The target was a GrpB family protein from Bacteroidota.

Target sequence: MKVTFEKYNPVWKEQFESIKKELEKSIGFLHPEIEHIGSTSVEGLSAKPIIDIMIGVKNETELDHIPLLLQGQDCIYYEKYNEEMPYRRFFIKLKDKPLSLDFPEIIHSGDEIPKELHNHELRIAHIHTILTSSEHWLRHIAFRDYLRSHSKVKEEYQQLKEKLSQMEWIDGNDYNDGKDPFIKREEQNALKWYSKK

Starting minibinder sequence: MRPETPEDSREKERLLARFAEVKRALGAGDSSKEAELDRIQARLAVLFERFSISDAGRSYRETSNENSPAARAFRGLH

Modelled complex:
């Protein structure tokens, strides 16, 4: 399957802000951090057109209750992933809101993931809820901010992704594995840089 | 602030169910539910704080599978 890869589109920021406003109606009373992360959050960086959103909460109680608070928000909750990643609650949001009604609102631990949902072109957003104290919170924020302020690194990453996107992949994990050496190196640089700010 | 009681837990469950109903009504255009949404959220904030006190010391990070495909994807989602 080919990976969809698009030049930076300023609409991605607008899509993030729109989804953030929707989320705030349900969870804003907890005063969470809601951040645009991933390649679509970096101006000028080509990416898959899926908005990665990170919701940061204060404690495990809030983390456990986010899925309940987001019921009815046109999000599909992947409860199935909680066993392997108990520190995160994961949701997808589809481009076509009426299409969401054809799928379960929750994919439970014992469920099969509907095959249609493996098609990432249906998705507009990935929503990741974690504690703000998590190392993963810092890591993703630092990498985003690092790319935003280091155009040479951003250009190198774009060229790598353009090269990888032209190749035929068995699945999406092969594409991510091709990026892994760059990401591991530059995350360490980003964390070091972020700690000195 | 006092710890959560069984009565608090039952109230939380009822409020979470009503919260979902009120959100659907607001999404369908029934703006008369705005004040009820605010009241539910204010009460849930109190109940969540009590639950957090009762749940102090729980940790989940020792049980994660960092080699799973989902965990690898999240770590490398840049």
């Amino acid at each position: 399957m080919k990976v969809t890869f698009e030049k930076y589109n300023p609409v991605w920021k607008e899509q993030f802000e729109s989804i953030k406003k929707e989320l705030e109606k349900s969870i804003g009373f907890l005063h969470p951090e809601i951040e645009h992360i991933g390649s679509t959050s970096v101006e000028g960086l080509s990416a898959k057109p899926i908005i990665d959103i990170m919701i940061g909460v204060k404690n495990e109680t809030e983390l456990d209750h986010i899925p309940l608070l987001l019921q009815g928000q046109d999000c599909i909750y992947y409860e199935k992933y909680n066993e392997e990643m108990p520190y995160r609650r994961f949701f997808i949001k589809l481009k076509d809101k009426p299409l969401s009604l054809d799928f379960p609102e929750i994919i439970h631990s014992g469920d099969e993931i509907p095959k249609e949902l493996h098609n990432h072109e249906l998705r507009i957003a990935h929503i990741h809820t974690i504690l703000t104290s998590s190392e993963h919170w810092l890591r993703h924020i630092a990498f985003r901010d690092y790319l935003r302020s280091h155009s040479k690194v951003k250009e190198e990453y774009q060229q790598l992704k353009e090269k990888l996107s032209q190749m035929e992949w068995i699945d999406g994990n092969d594409y991510n594995d091709g990026k892994d050496p760059f990401i591991k190196r530059e995350e360490q640089n980003a964390l070091k840089w972020y700690s000195k700010k | 602030m006092r710890p959560e009681t069984p009565e608090d837990s039952r109230e939380k469950e009822r409020l979470l169910a009503r919260f979902a109903e009120v959100k659907r009504a607001l999404g369908a255009g029934d703006s008369s539910k705005e004040a009820e949404l605010d009241r539910i959220q204010a009460r849930l904030a109190v109940l969540f704080e009590r639950f957090s006190i009762s749940d102090a010391g729980r940790s989940y990070r020792e049980t994660s599978n960092e080699n799973s495909p989902a965990a690898r994807a999240f770590r490398g989602l840049h």

All structures and binding outcomes described here were computed, and none was measured.

## Step 1: Ser52→His

Ser52, in the binder's second helix, only grazed target Asn59 and Thr61. For Ser52→His, the model expected binding to hold about level, and the starting design remained the baseline. His52 made a backbone hydrogen bond to target Thr61, apparently with little net benefit.

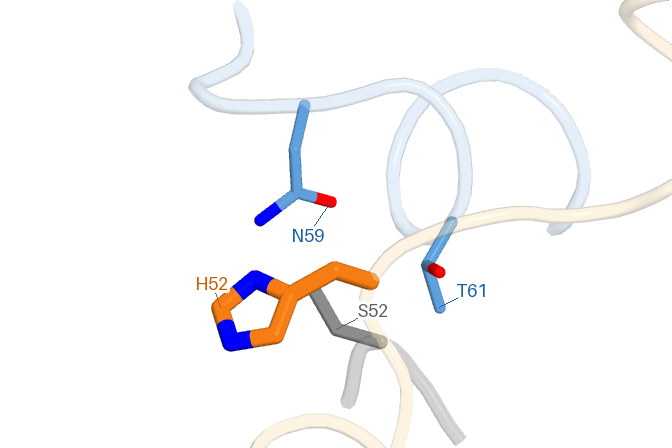
Ser52→His beside target Asn59 and Thr61, with the old side chain in gray, the new one in orange and target residues in blue. The close-ups each come from a single predicted structure, whose polar contacts are dashed; some don't hold up in repeat predictions, and the text doesn't count them.

## Step 2: Tyr60→Arg

In the binder's long loop, Tyr60 lay against target Glu60, Leu63, Pro86 and Tyr87. Judged against the baseline, the Tyr60→Arg variant's predicted hold was firmer, and the mutation was kept. Arginine traded that packing for a salt bridge to target Asp64, while binder Asp55 gained a hydrogen bond to target Thr61. The positive charge may also have eased repulsion between the two aspartates.

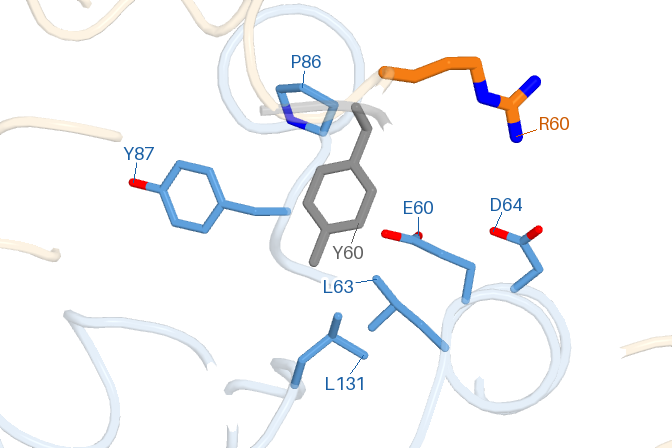
Tyr60→Arg among target Glu60, Leu63, Asp64, Pro86 and Tyr87.

## Step 3: Phe48→His

Binder Phe48, in helix 2, rested on target Leu30, Thr61 and His65. According to the prediction, the Phe48→His variant bound far worse than the baseline, and it was dropped. Histidine still touched target Leu30 and hydrogen-bonded to Glu62, but left His65; binder Lys12 and Lys23 also lost hydrogen bonds. A smaller, polar ring probably suited this largely hydrophobic patch poorly.

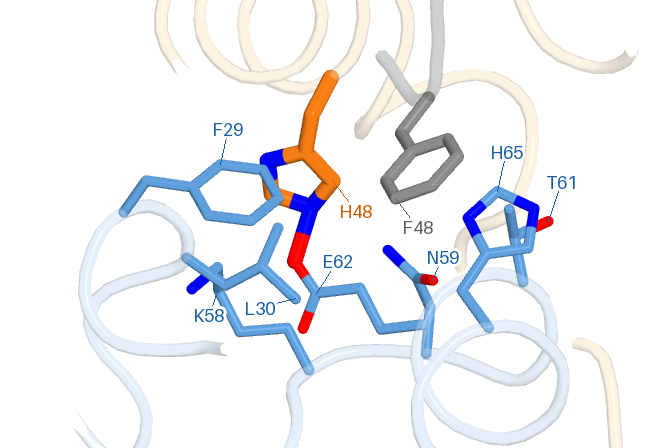
Phe48→His with target Phe29, Leu30, Thr61, Glu62 and His65.

## Step 4: Gln41→Leu/Phe48→Leu/Asn65→Leu

Leucine replaced binder Phe48 and two other residues. Gln41, in helix 2, had touched target Phe29 and hydrogen-bonded to the Lys25 backbone, while Asn65, in the loop, had shared a backbone hydrogen bond with target Glu84. In this variant, the binder's modelled hold was much weaker, so the baseline stood. No reliable bound structure emerged. Losing the aromatic ring was a plausible cause, but the mutations could not be separated.

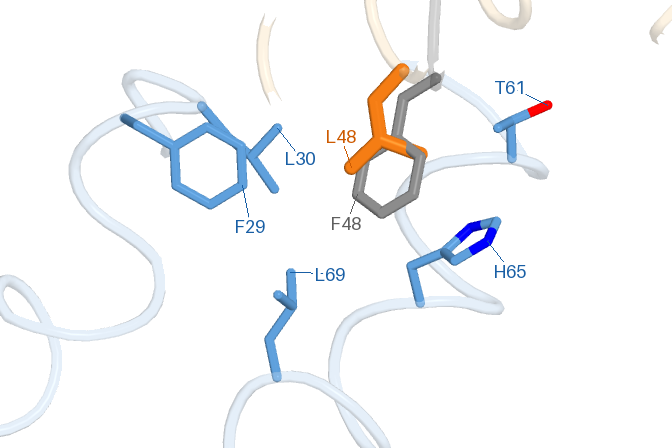
Phe48→Leu with target Phe29, Leu30, Thr61, His65 and Leu69.

## Step 5: Ser52→Ala/Arg60→Tyr/Ser64→Gly

Binder Ser52 lay at the edge of the interface, Arg60 paired with target Asp64, and Ser64, also in the loop, touched target Tyr87. The triple variant was predicted to bind more strongly and became the baseline.

Ala52 and Gly64 made little contact. The restored Tyr60, however, sat differently, lying against target Glu60, Tyr87, Leu131 and Ser134 and hydrogen-bonding to the backbones of Tyr87 and Leu131. Binder Glu62 gained a hydrogen bond to target Ser134, and binder Phe48 reached target Phe29. Only Ala52 and Gly64 now differed from the start, so one or both may have let the loop seat its tyrosine better, perhaps through glycine's backbone freedom.

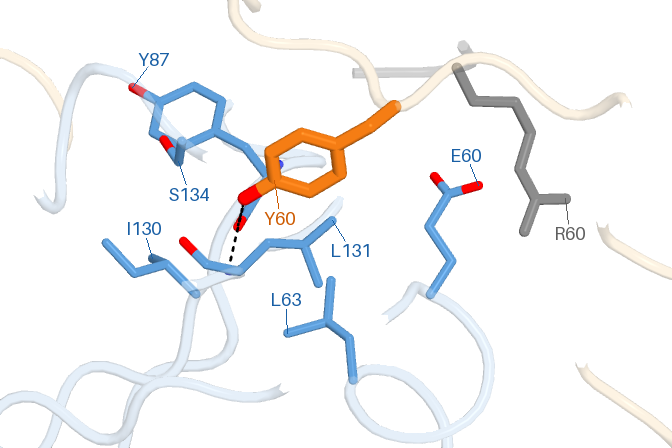
Arg60→Tyr near target Glu60, Tyr87, Leu131 and Ser134, with the old binder laid onto the new pose.

## Step 6: Glu66→Val

Glu66, in the binder's loop, leaned on target Tyr87 and hydrogen-bonded to it. For Glu66→Val, the model expected binding to fall, and glutamate was retained. Valine, short and nonpolar, found no lasting contact. A new hydrogen bond from binder Ser68 to target Glu84 apparently did not compensate.

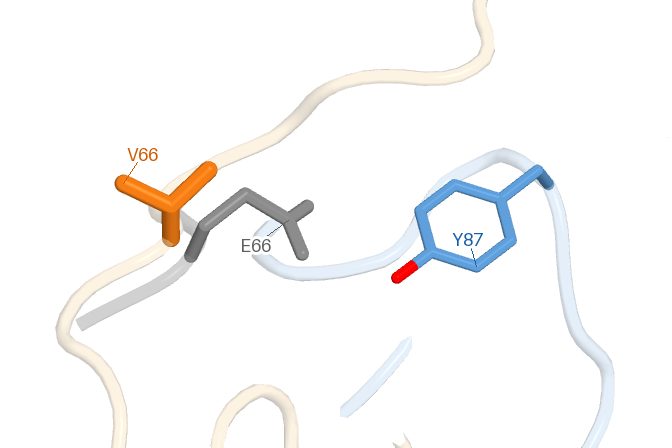
Glu66→Val beside target Tyr87.

## Step 7: Phe48→Tyr

Binder Phe48 now contacted target Phe29, Leu30, Thr61, His65 and Leu69. Compared with the baseline, the Phe48→Tyr variant's computed hold was looser, and it was set aside. The ring kept all these partners except Thr61, while binder Tyr60 lost target Glu60. The added hydroxyl probably carried a steric or desolvation cost.

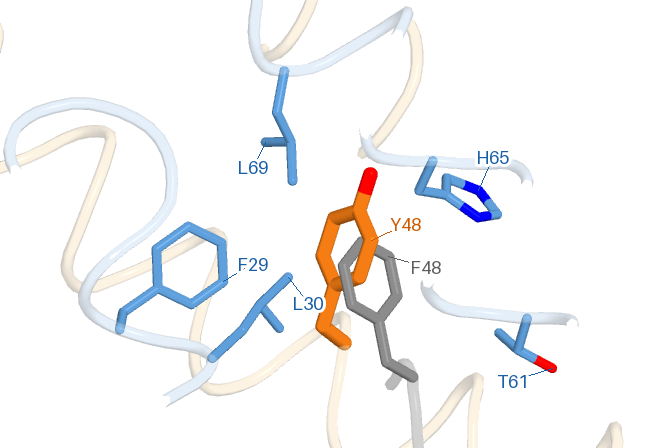
Phe48→Tyr among target Phe29, Leu30, Thr61, His65 and Leu69.

## Step 8: Arg61→Gln

Binder Arg61, in the loop, lay against target Pro86. According to the prediction, the Arg61→Gln variant bound about as well as the baseline, which stayed in place. Glutamine kept the contact, suggesting that it did not require a charge.

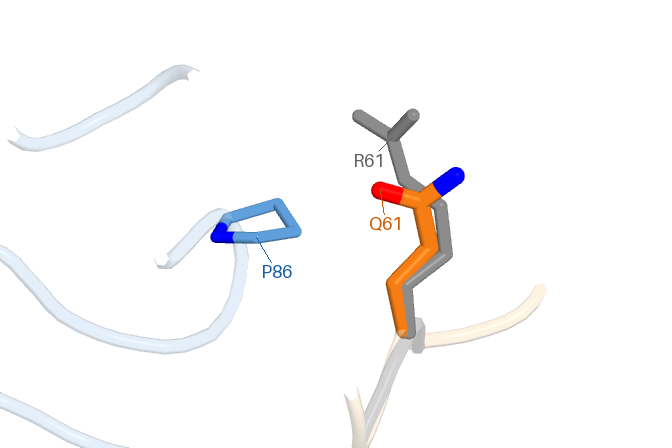
Arg61→Gln beside target Pro86.

## Step 9: Tyr60→Met/Gly64→Leu/His78→Thr

Binder Tyr60 hydrogen-bonded to the target backbone, while Gly64 only brushed the surface. The terminal His78 sat against target His140, Phe143 and Glu187, hydrogen-bonding to Glu187 and, through its backbone, to Ser39 and Tyr157. In the triple variant, the binder's predicted hold was weaker, and none of the mutations was kept.

Met60 touched target Glu60 and Leu131 but lacked tyrosine's side-chain hydrogen bonds. Thr78 retained backbone bonds to target Ser39 and Tyr157 but lost His140 and Glu187, and Leu64 made no stable contact. Any of the three could have contributed.

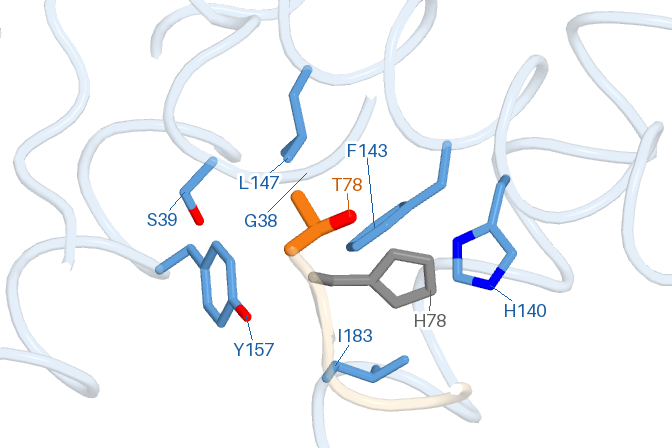
His78→Thr with target Gly38, Ser39, His140, Phe143 and Tyr157.

## Step 10: Ala52→Lys

Binder Ala52 scarcely reached target Asn59 and Thr61. The Ala52→Lys variant was expected to bind much less strongly, so alanine stayed. Lysine settled against target Asn59, while binder Phe48 lost target Thr61 and binder Tyr60 lost target Ser134. These modest shifts did not explain so large a drop. Since histidine had been tolerated earlier, charge may have mattered more than size.

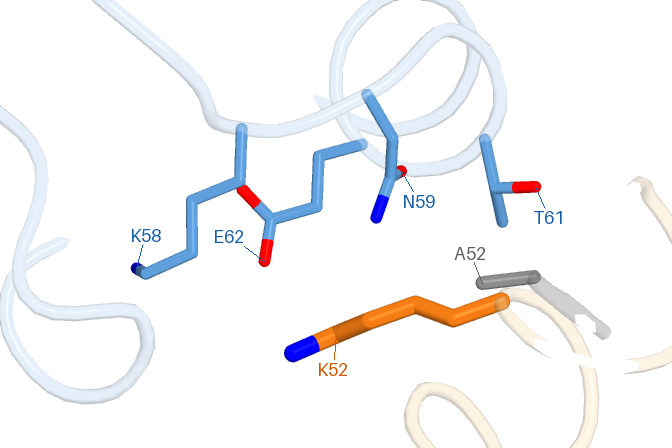
Ala52→Lys near target Lys58, Asn59, Thr61 and Glu62.

## Step 11: Arg58→His/Thr63→Val/Gly76→Val

In the binder's loop, Arg58 formed a salt bridge with target Glu60, and Thr63 skimmed target Pro86 and Tyr87. Gly76, in helix 3, lightly touched target Lys179 and Ile183. For these mutations together, the model expected binding to stay about the same, and the baseline was unchanged. His58 lost the salt bridge and Val63 remained peripheral, whereas Val76 met target Asn176, Asp180 and Ile183. Gains and losses may have cancelled.

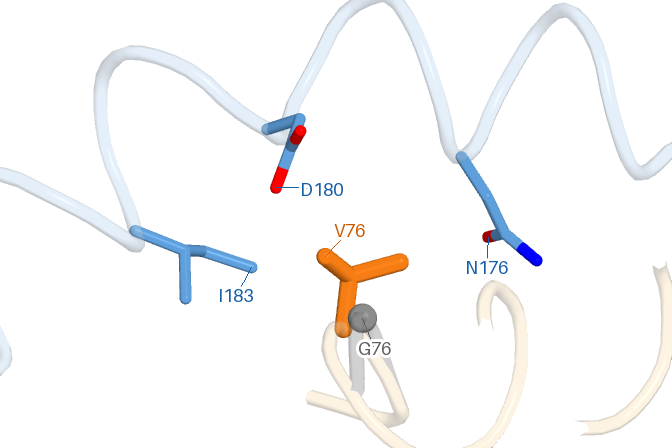
Gly76→Val with target Asn176, Asp180 and Ile183.

## Step 12: Phe48→Asn/Arg61→Met/Glu66→Arg

Binder Phe48 covered the patch around target Leu30, while Arg61 and Glu66 met target Pro86 and Tyr87, respectively. Judged against the baseline, this variant's modelled hold was far looser, and it was discarded. The binder could not be placed with confidence. Earlier single mutations pointed to positions 48 and 66 as the likelier causes, though neither was isolated here.

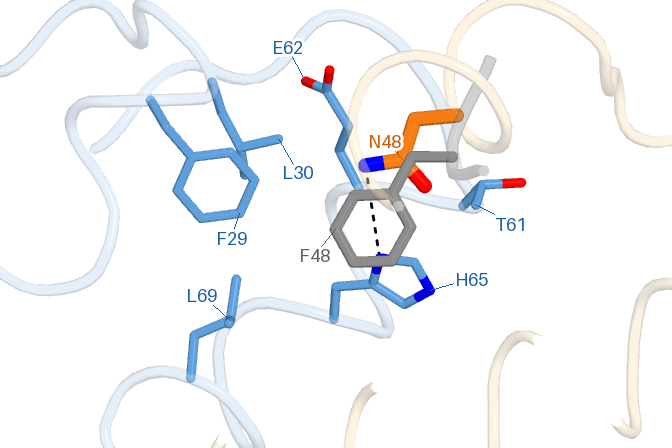
Phe48→Asn with target Phe29, Leu30, His65 and Leu69.

## Step 13: Phe19→His

Binder Phe19, in helix 1, rested against target Ser26 and Leu69. According to the prediction, the Phe19→His variant bound better than the baseline, and it was carried forward. Histidine kept both partners. Nearby, binder Leu16, Ala20 and Lys23 gained contact with target Leu69, Gln71 and Gly72, respectively, although Lys23 lost its hydrogen bonds to the target backbone. A smaller, more polar ring may have helped the helix settle on this partly polar surface.

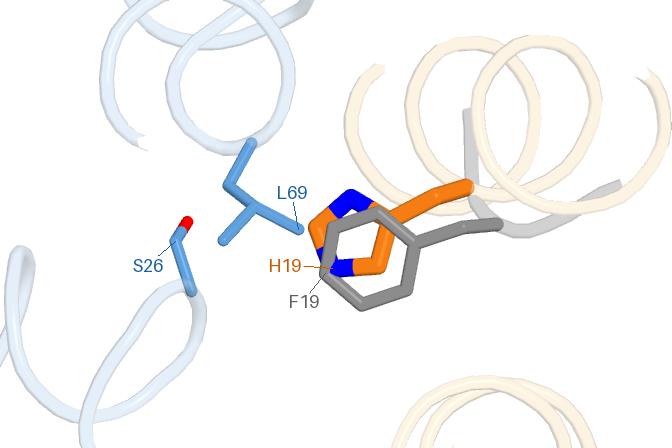
Phe19→His beside target Ser26 and Leu69.

## Step 14: Ala71→Trp

Binder Ala71, in helix 3, touched target Met85. In the Ala71→Trp variant, the binder's computed hold was weaker, and alanine was retained. Tryptophan kept that contact and hydrogen-bonded to target Tyr87, and binder Arg72 and Arg75 gained salt bridges. However, binder Tyr60 lost its bonds to the backbones of target Tyr87 and Leu131, suggesting that the bulky indole disturbed the loop.

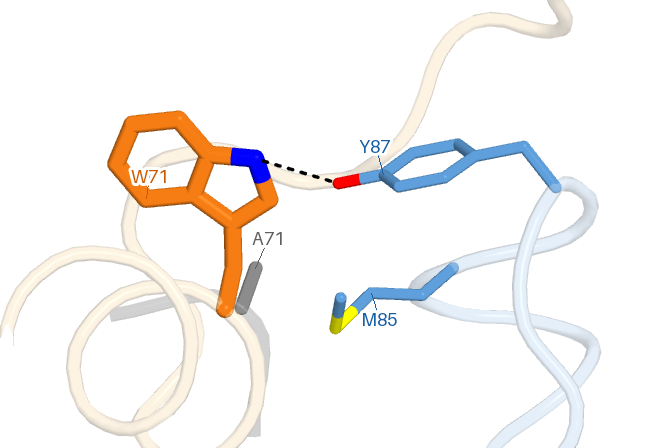
Ala71→Trp beside target Met85 and Tyr87.

## Step 15: Lys12→Tyr

Binder Lys12, in helix 1, lay along target His65 and hydrogen-bonded to it. The Lys12→Tyr variant was predicted to bind less strongly and was not kept. Tyrosine preserved both interactions, so the local contacts did not explain the result. Among several changes elsewhere, binder Tyr60 lost its bond to the target Leu131 backbone.

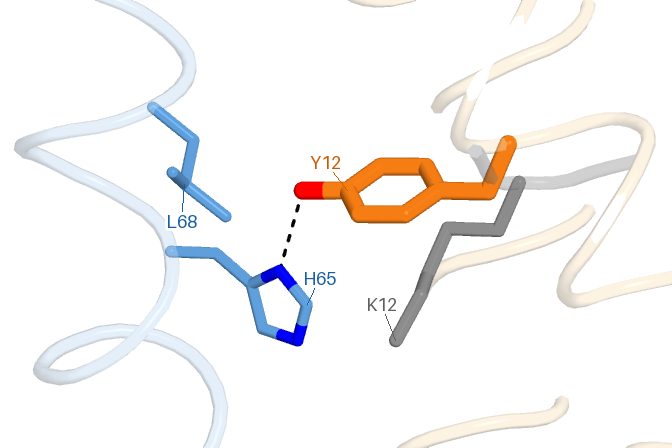
Lys12→Tyr near target His65 and Leu68.

## Step 16: His19→Val

Binder His19 contacted target Ser26 and Leu69. For His19→Val, the model expected binding to fall, and histidine stayed. Valine made no persistent contact, and the helix 1 packing gained in step 13 disappeared. Its branched side chain was probably too short to reach the target.

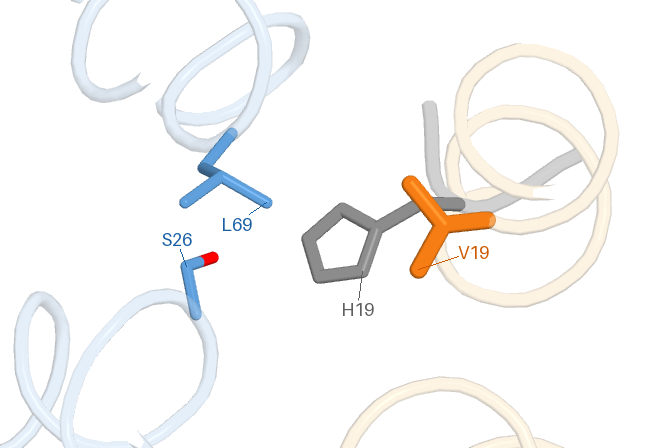
His19→Val beside target Ser26 and Leu69.

## The resulting design

The best design came from step 13. It carried Phe19→His/Ser52→Ala/Ser64→Gly and was predicted to bind far better than the start, with a confidently modelled interface.

Final sequence: MRPETPEDSREKERLLARHAEVKRALGAGDSSKEAELDRIQARLAVLFERFAISDAGRSYRETGNENSPAARAFRGLH

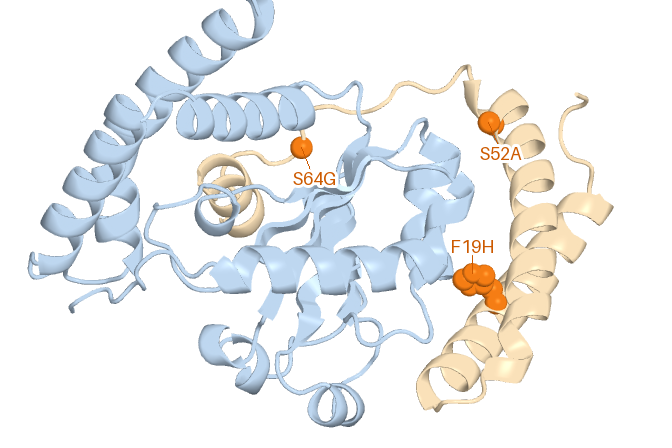
The final complex, with the target in pale blue, the binder in pale orange and side chains that differ from the start as orange spheres.

The predictions favored a nonpolar aromatic ring at binder position 48, against target Phe29, Leu30, His65 and Leu69, together with histidine at 19 and lysine at 12. In the binder's loop, they favored Glu66 bonded to target Tyr87, and Tyr60 bonded to the target backbone in the company of small residues at 52 and 64. Binder Phe74, Leu77 and His78 formed another contact area around target His140, although none was varied alone.

The changes to avoid, by these predictions, were polar replacements for Phe48, lysine at 52, valine at 19 or 66, and a bulky ring at 71. New contacts alone were a poor guide, since several variants gained them while disturbing Phe48 or Tyr60 and were predicted to bind more weakly.